# Substitutions in a minibinder against a resolvase-type recombinase

The target was a resolvase/invertase-type recombinase catalytic domain-containing protein from Actinomycetes.

Target sequence: MTSIVGYARVSTREQNPAAQEAELRAAGAMRVFVDRGESSRVRDRPQWIACLDYLREGDTLVVRRLDRIAGSEKMAIETINDLAERGVNIRSLSEPDIDTTTPMGRALFGIVAVFAQLRVDRG

Starting minibinder, 78 residues: SELSDEELFRLMLKWYPQVIRLGRQRKRAGARPLSEDELRDELIRRFGIEDNPQARELLEELIPELYAVYRAAYAEAQ

Backbone model:
């Protein structure tokens, strides 16, 4: 049995903080983890840590946009690769072609891995 | 002009869905698939990176992977 799990990050200034959660639940998320605040740093995202601990192989993580799980290029690469290693799919509602649950969409993992290697080689 | 690592990553993430869309559109039009060189040239034009050596270099390194996705999208389209 696979689960759809949502993750949201909302600004403390957000006028409708429940909107992101509602979108994720409408997309089928049975559990939604919500962080509040402006910082994307891991130490400032306790619900992201809890979300990663909750996820199991075969699950699908749903976010509104990919930038909800990463505030920097480095963090995004690390997160996507970690999901790939865990066997966890990712799907973005606002970026519908970002959906690793499809065979074509799984190519995203490979493309991100190539990108990451190219940036290391430039270092 | 030089792009930051973040800007290059975002550009790469835009190329990915674009090659899927191009593959599907090309198949639906009844046209033969683009070659890898033609896809590269189309992405250069579409994303306006003719004068951005850094972006062009990244595309050159990623085009084999992007082309594989393009061809898969073409093949899967009705």
């Amino acid at each position: 049995m696979t689960s759809i799990v949502g993750y949201a990050r909302v600004s403390t200034r957000e006028q409708n903080p429940a909107a992101q959660e509602a979108e994720l639940r409408a997309a089928g998320a049975m559990r939604v983890f919500v962080d509040r605040g402006e910082s994307s740093r891991v130490r400032d995202r306790p619900q992201w840590i809890a979300c990663l601990d909750y996820l199991r192989e075969g699950d699908t993580l749903v976010v509104r946009r990919l930038d909800r799980i990463a505030g920097s290029e480095k963090m995004a690469i690390e997160t996507i690769n970690d999901l790939a290693e865990r066997g966890v799919n990712i799907r973005s509602l606002s970026e519908p072609d970002i959906d690793t649950t499809t065979p074509m969409g799984r190519a995203l993992f490979g493309i991100v891995a190539v990108f990451a290697q190219l940036r290391v080689d430039r270092g | 002009s030089e792009l930051s690592d973040e800007e290059l990553f975002r550009l790469m993430l835009k190329w990915y869905p674009q090659v899927i869309r191009l593959g599907r559109q090309r198949k639906r039009a009844g046209a033969r698939p683009l070659s890898e060189d033609e896809l590269r040239d189309e992405l250069i034009r579409r994303f306006g990176i003719e004068d951005n050596p850094q972006a062009r270099e990244l595309l050159e390194e990623l085009i084999p992977e992007l082309y594989a996705v393009y061809r898969a999208a073409y093949a899967e389209a009705q």

All structures and binding outcomes described here were predicted by computation, and none was measured in an assay.

1. The substitutions E65K and A72Q, both in the binder's helix 3, were expected to enhance affinity. E65 had rested against target V114 alone, whereas the lysine also reached G110 and I111, probably because its long aliphatic stem suited that nonpolar stretch of helix. A72 had only grazed target M104, and the longer glutamine packed against it. Either change could have supplied the gain. This variant became the template, the best design so far and the one on which the next step was made.

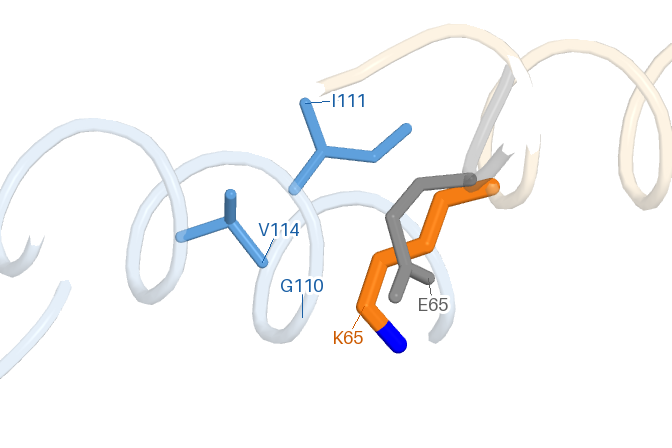
E65K beside target G110, I111 and V114, with the old side chain in gray, the new one in orange and target residues in blue. The close-ups each come from a single predicted structure, whose polar contacts are dashed; some don't hold up in repeat predictions, and the text doesn't count them.

2. L58F with E76D was expected to give a weaker binder, so the template was kept. Binder L58 had packed against target F115, and the phenylalanine kept that contact while adding L118. Binder position 76 merely brushed target M104 with either acid. The contacts did not explain the loss, although a rigid ring may have been harder than leucine to accommodate against this helix.

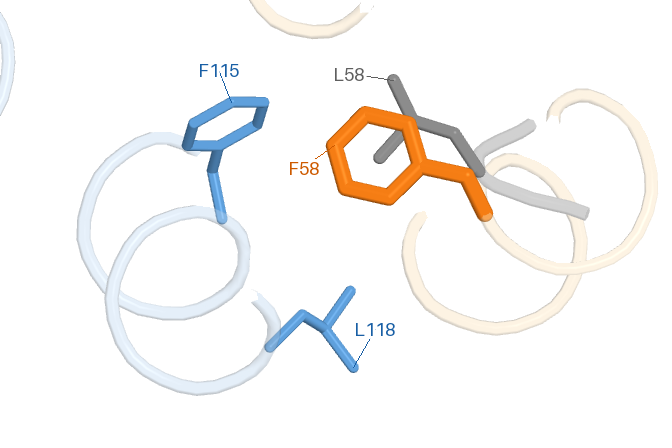
L58F with target F115 and L118.

3. Together, E6D, Y16R, Q54M and Q72R were expected to reduce affinity greatly, and none was retained. The variant could not be placed reliably on the target. In the template, Y16 had hydrogen-bonded to the backbone of target D97 and lain against D97, L108 and I111. Arginine would put a charge beside those aliphatic side chains, which made it a plausible culprit. However, the binder's E6 contact with target E73, its Q72 contact with M104 and its marginal Q54 contact with R122 were all at stake too.

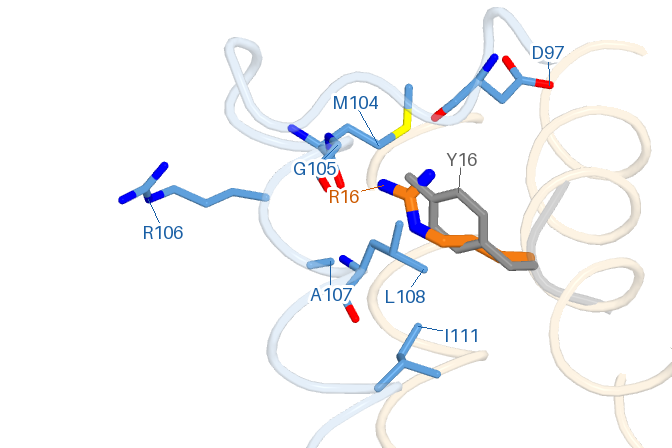
Y16R, laid onto the template's pose, among target D97, M104, L108 and I111.

4. The variant carrying D5P, L8Y, F9M and A73G was expected to be a much weaker binder and was set aside. No dependable binding mode emerged. Binder F9 had sat among target E73, A76, I77 and F115, a largely hydrophobic site that a flexible methionine might fill less well. Binder D5 had formed salt bridges with target R119 and R122, and binder L8 had leaned on F115. The binder's A73 had hardly reached target M104, but glycine there could have loosened helix 3.

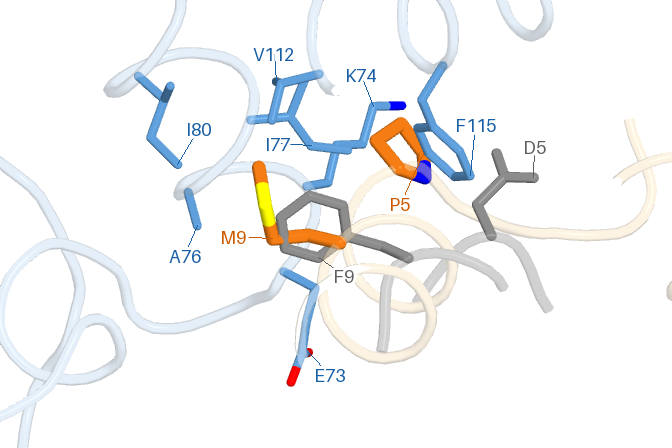
F9M and D5P, superposed on the template's pose, near target E73, A76, I77, I80 and F115.

5. L8A and L62M were expected to reduce affinity sharply, leaving the template unchanged. The alanine still touched target F115, though with less surface to offer, and the methionine exchanged leucine's contact with target V114 for I111 and F115. Elsewhere, binder Y16 lost its hydrogen bond to the target D97 backbone, and binder I20 and V69 lost their packing on D97 and M104, respectively. Such distant losses suggested that the whole binder had shifted in its seat.

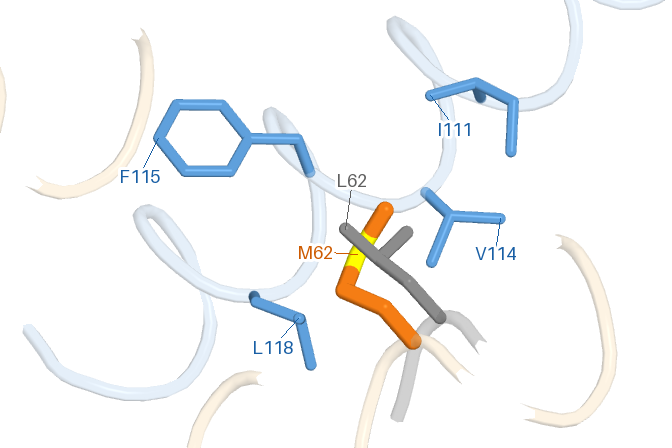
L62M with target I111, V114, F115 and L118.

6. Combining L13Q, E61I, Q72P and E76D was expected to make a far weaker binder, and the set was dropped. With no trustworthy model of the complex, only the old contacts offered clues. Binder E61 had packed against target L118 and binder Q72 against M104, while the binder's L13 and E76 had made only glancing contact. Proline lacks the amide hydrogen that a helix needs, so Q72P may have distorted helix 3, but its effect was not isolated.

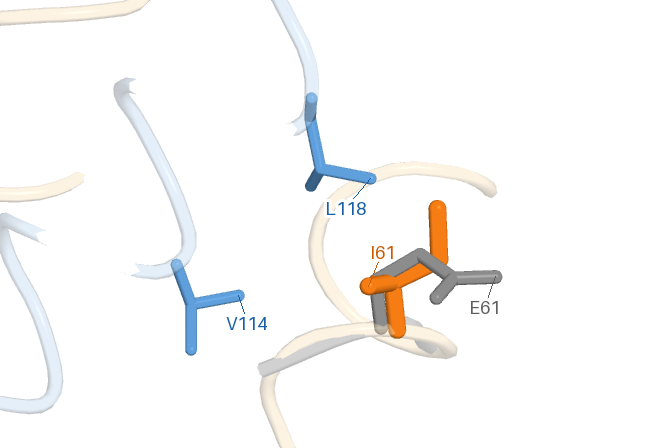
E61I, laid onto the template's pose, beside target V114 and L118.

7. E6Q paired with E61P was expected to reduce affinity greatly and was not carried forward. The binder's position on the target became uncertain. In the template, E6 had lain against target E73, and E61 against target L118. A proline within helix 3 could have bent the segment facing target V114, F115 and L118. That seemed a likelier cause than replacing an acid with its amide, although the two were not tested apart.

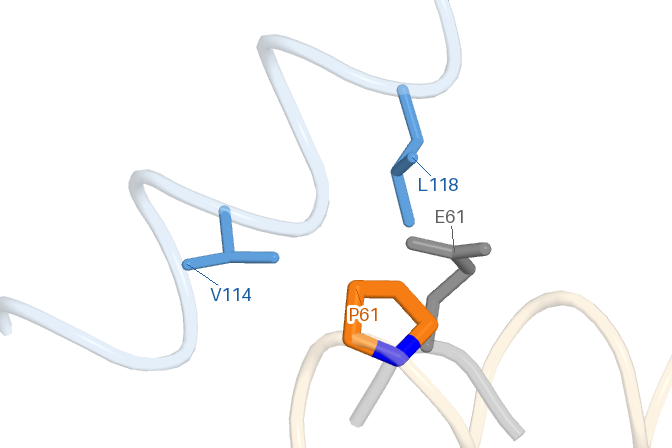
E61P with target V114 and L118.

8. With E6D and L58V, the design was expected to be a much weaker binder, and the template stood. The aspartate still met target E73, the valine still met target F115, and binder E57 gained a contact with target R122, so the contacts gave no clear reason. Both new residues are shorter and less favorable in a helix than those they replaced, which may have cost some snugness or stability.

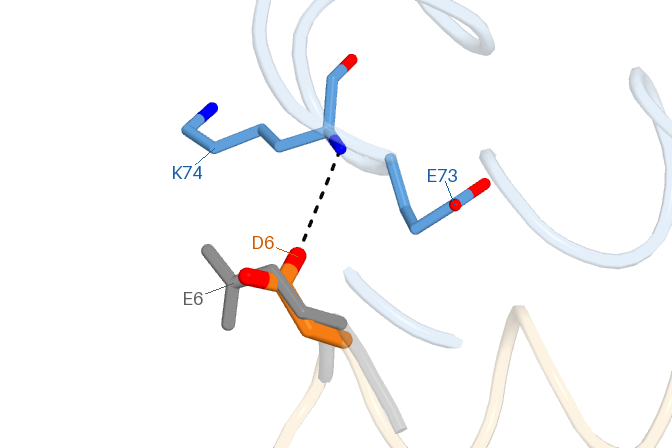
E6D next to target E73 and K74.

9. P17L and A31R were expected to enhance affinity greatly, and both entered the template. The contacts did not account for this: P17 had packed against target D97, the leucine only skimmed D97 and I98, and binder loop position 31 had no persistent target contact before or after. One reasonable inference was that removing a proline from helix 1 steadied the stretch that presented binder Y16, I20 and R24 to target D97. A contribution from the arginine could not be excluded.

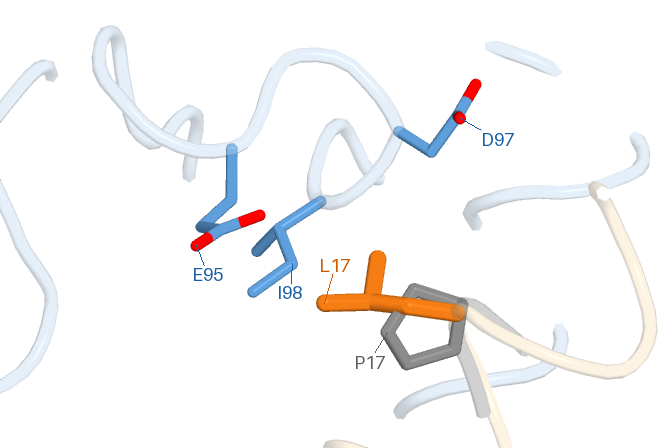
P17L near target E95, D97 and I98.

10. Y16H, R24M, L66P and E76D were expected to reduce affinity severely, and all were discarded. The variant had no convincing placement. Binder Y16 had hydrogen-bonded to the target D97 backbone while packing against D97, I98, L108 and I111, and the smaller histidine probably could not do both. Methionine could not replace the salt bridge from binder R24 to target D97. Binder L66 had scarcely touched target I111, but a proline there threatened helix 3.

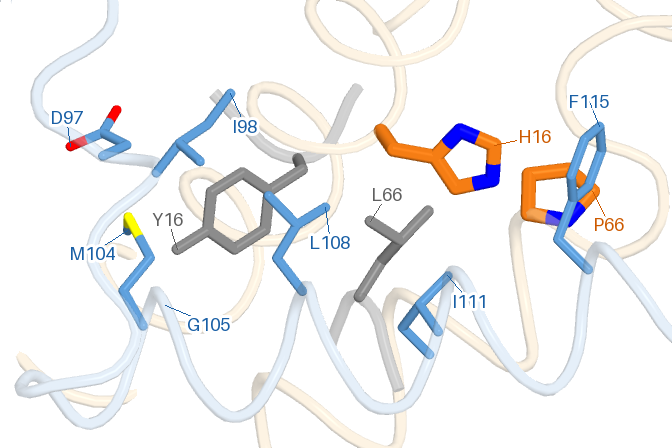
Binder Y16H and L66P with target D97, I98, L108 and I111.

11. D5M with F9I was expected to yield a weaker binder, so neither was adopted. In this template D5 had sat close to the like charge of target E73, and the methionine removed that pairing and packed against target F115. Binder L62 also picked up target I111. The isoleucine, however, kept only target E73 and F115, giving up the A76 and I77 contacts of F9. The lost reach of the aromatic ring probably outweighed the additions.

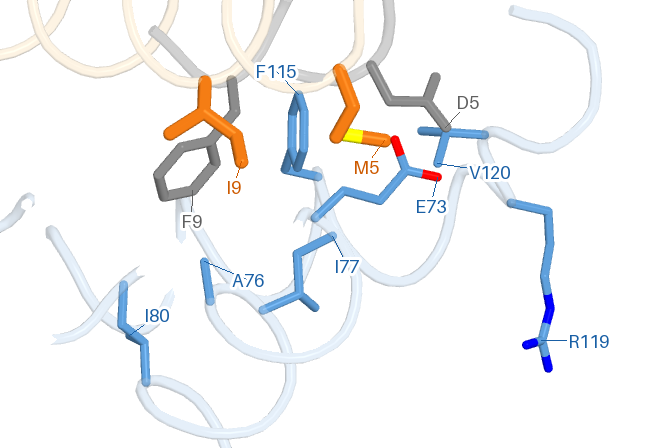
F9I and D5M with target E73, A76, I77, F115 and R119.

12. The set L13Y, L17A, R24K and E61P was expected to reduce affinity greatly, and the template was retained. No reliable complex was obtained. Binder L13 had packed against target L66, where tyrosine may have been too bulky, and lysine may have reproduced the salt bridge from binder R24 to target D97 poorly. Binder L17 had little contact to lose. E61P, facing target L118, had now appeared in two large predicted losses, consistent with helix disruption, though it was never tried alone.

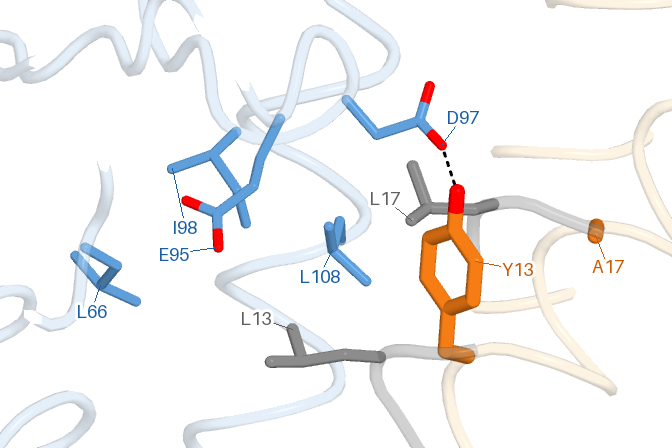
L13Y and L17A with target L66, E95, D97, I98 and L108.

13. D5P, L8E, K14D and E61A were expected to produce a stronger binder, which became the template. Binder E8 kept the packing against target F115 and added salt bridges to R119 and R122, a good match for an aromatic surface edged by positive charge. P5 touched target E73 and R119 without aspartate's like-charge pairing, and proline is usually tolerated in a helix's first turn. Its presence here suggested that it had not been the main problem in step 4. Binder A61 still reached target L118, and binder F9 and R10 gained packing and a salt bridge, respectively, with target D67. The net gain came despite two new like-charge approaches: binder D14 to target E95, where K14 had made no lasting contact, and binder R10 to target R65.

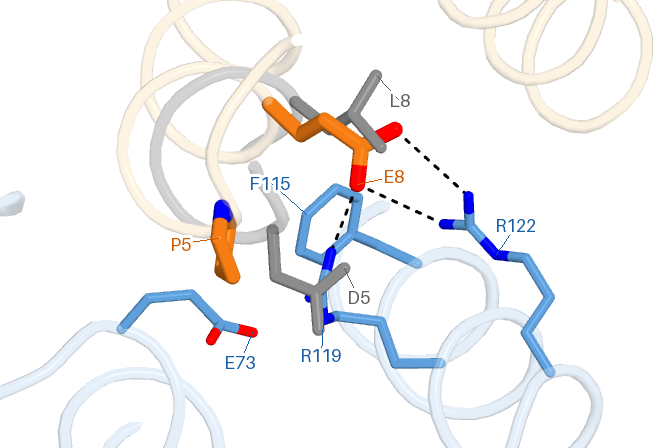
D5P and L8E with target E73, F115, R119 and R122.

14. F9R and R10A were expected to reduce affinity and were not kept. F9 had contacted target D67, E73, A76, I77, I80 and F115, whereas the arginine held only I77 and F115 and brought a charge into a mostly nonpolar site. The alanine lost R10's salt bridges to target D67 and E95. Binder P5 and E6 also came off target E73, and binder L13 off D67. New contacts from binder M12 to target I77 and from Y16 to target I111 apparently did not compensate.

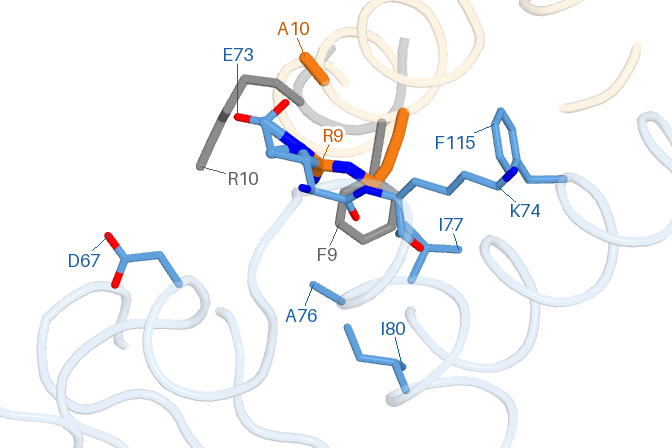
F9R and R10A with target D67, E73, A76, I77, I80 and F115.

15. The design with L17S, I20V, L58A and E76D was expected to be a weaker binder, and the template stayed. All four side chains became smaller. V20 preserved the contacts with target D97 and M104, but S17 lost leucine's packing against target E95, A58 left target F115 and only brushed L118 and R122, and D76 gave up a faint contact with target M104. Binder F9 and R10 lost their packing and salt bridge with target D67, and binder M12 left V112. Although binder Y16, Q54 and E57 gained contacts, the trimmed surface seemed to fit less well.

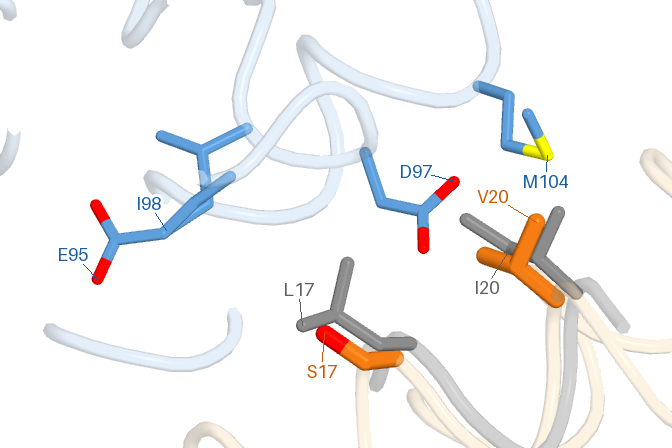
I20V and L17S with target E95, D97, I98 and M104.

16. L62F and Q72Y were expected to reduce affinity greatly, and neither was taken up. Locally, both rings touched more of the target: F62 added I111, F115 and L118 to leucine's V114, and Y72 added P103 to glutamine's M104. Binder Y16 also gained target I111, but binder P5 lost target E73 and binder F9 lost target D67. Extra bulk on helix 3 may have levered helix 1 out of place, much as the L62M variant in step 5 had lost contacts far from its substitutions.

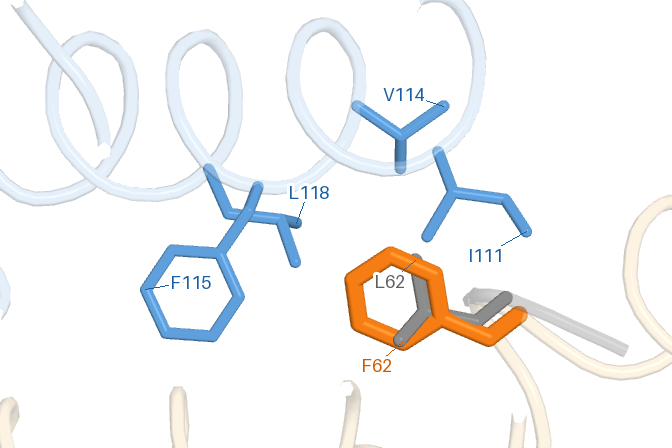
L62F with target I111, V114, F115 and L118.

The best design overall came from step 13 and was expected to be a much stronger binder than the starting sequence. It carried E65K and A72Q from step 1, P17L and A31R from step 9, and D5P, L8E, K14D and E61A from step 13, and its interface was predicted with confidence.

Final sequence: SELSPEEEFRLMLDWYLQVIRLGRQRKRAGRRPLSEDELRDELIRRFGIEDNPQARELLEALIPKLYAVYRQAYAEAQ

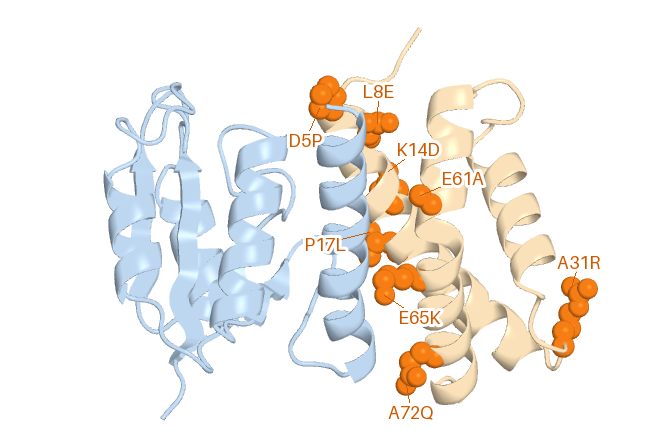
The final complex, with the target in pale blue, the binder in pale orange and side chains that differ from the start as orange spheres.

The predictions favored a binder that covered the target's hydrophobic helical surface and paired with the charges around it. On binder helix 1, that meant an aromatic F9 against target A76, I77, I80 and F115, a nonpolar M12 against I111, V112 and F115, and an aliphatic I20 against D97 and M104. Binder Y16 supplied both a ring for target L108 and a hydrogen bond to the D97 backbone. Around this core, the favored design had an acid at position 8 for target R119 and R122, arginine at 10 for D67 and E95, and arginine at 24 for D97.

On binder helix 3, the predictions favored leucines at 58 and 62 against target F115 and V114, and long side chains at 65 and 72 to reach target I111 and M104, while alanine sufficed at 61. They disfavored variants that replaced F9 or Y16, resized L58 or L62, or put proline within a helix beyond its first turn. Because the substitutions always came in groups, these preferences remained inferences, but added local contact repeatedly failed to improve predicted affinity when contacts along helix 1 were lost with it.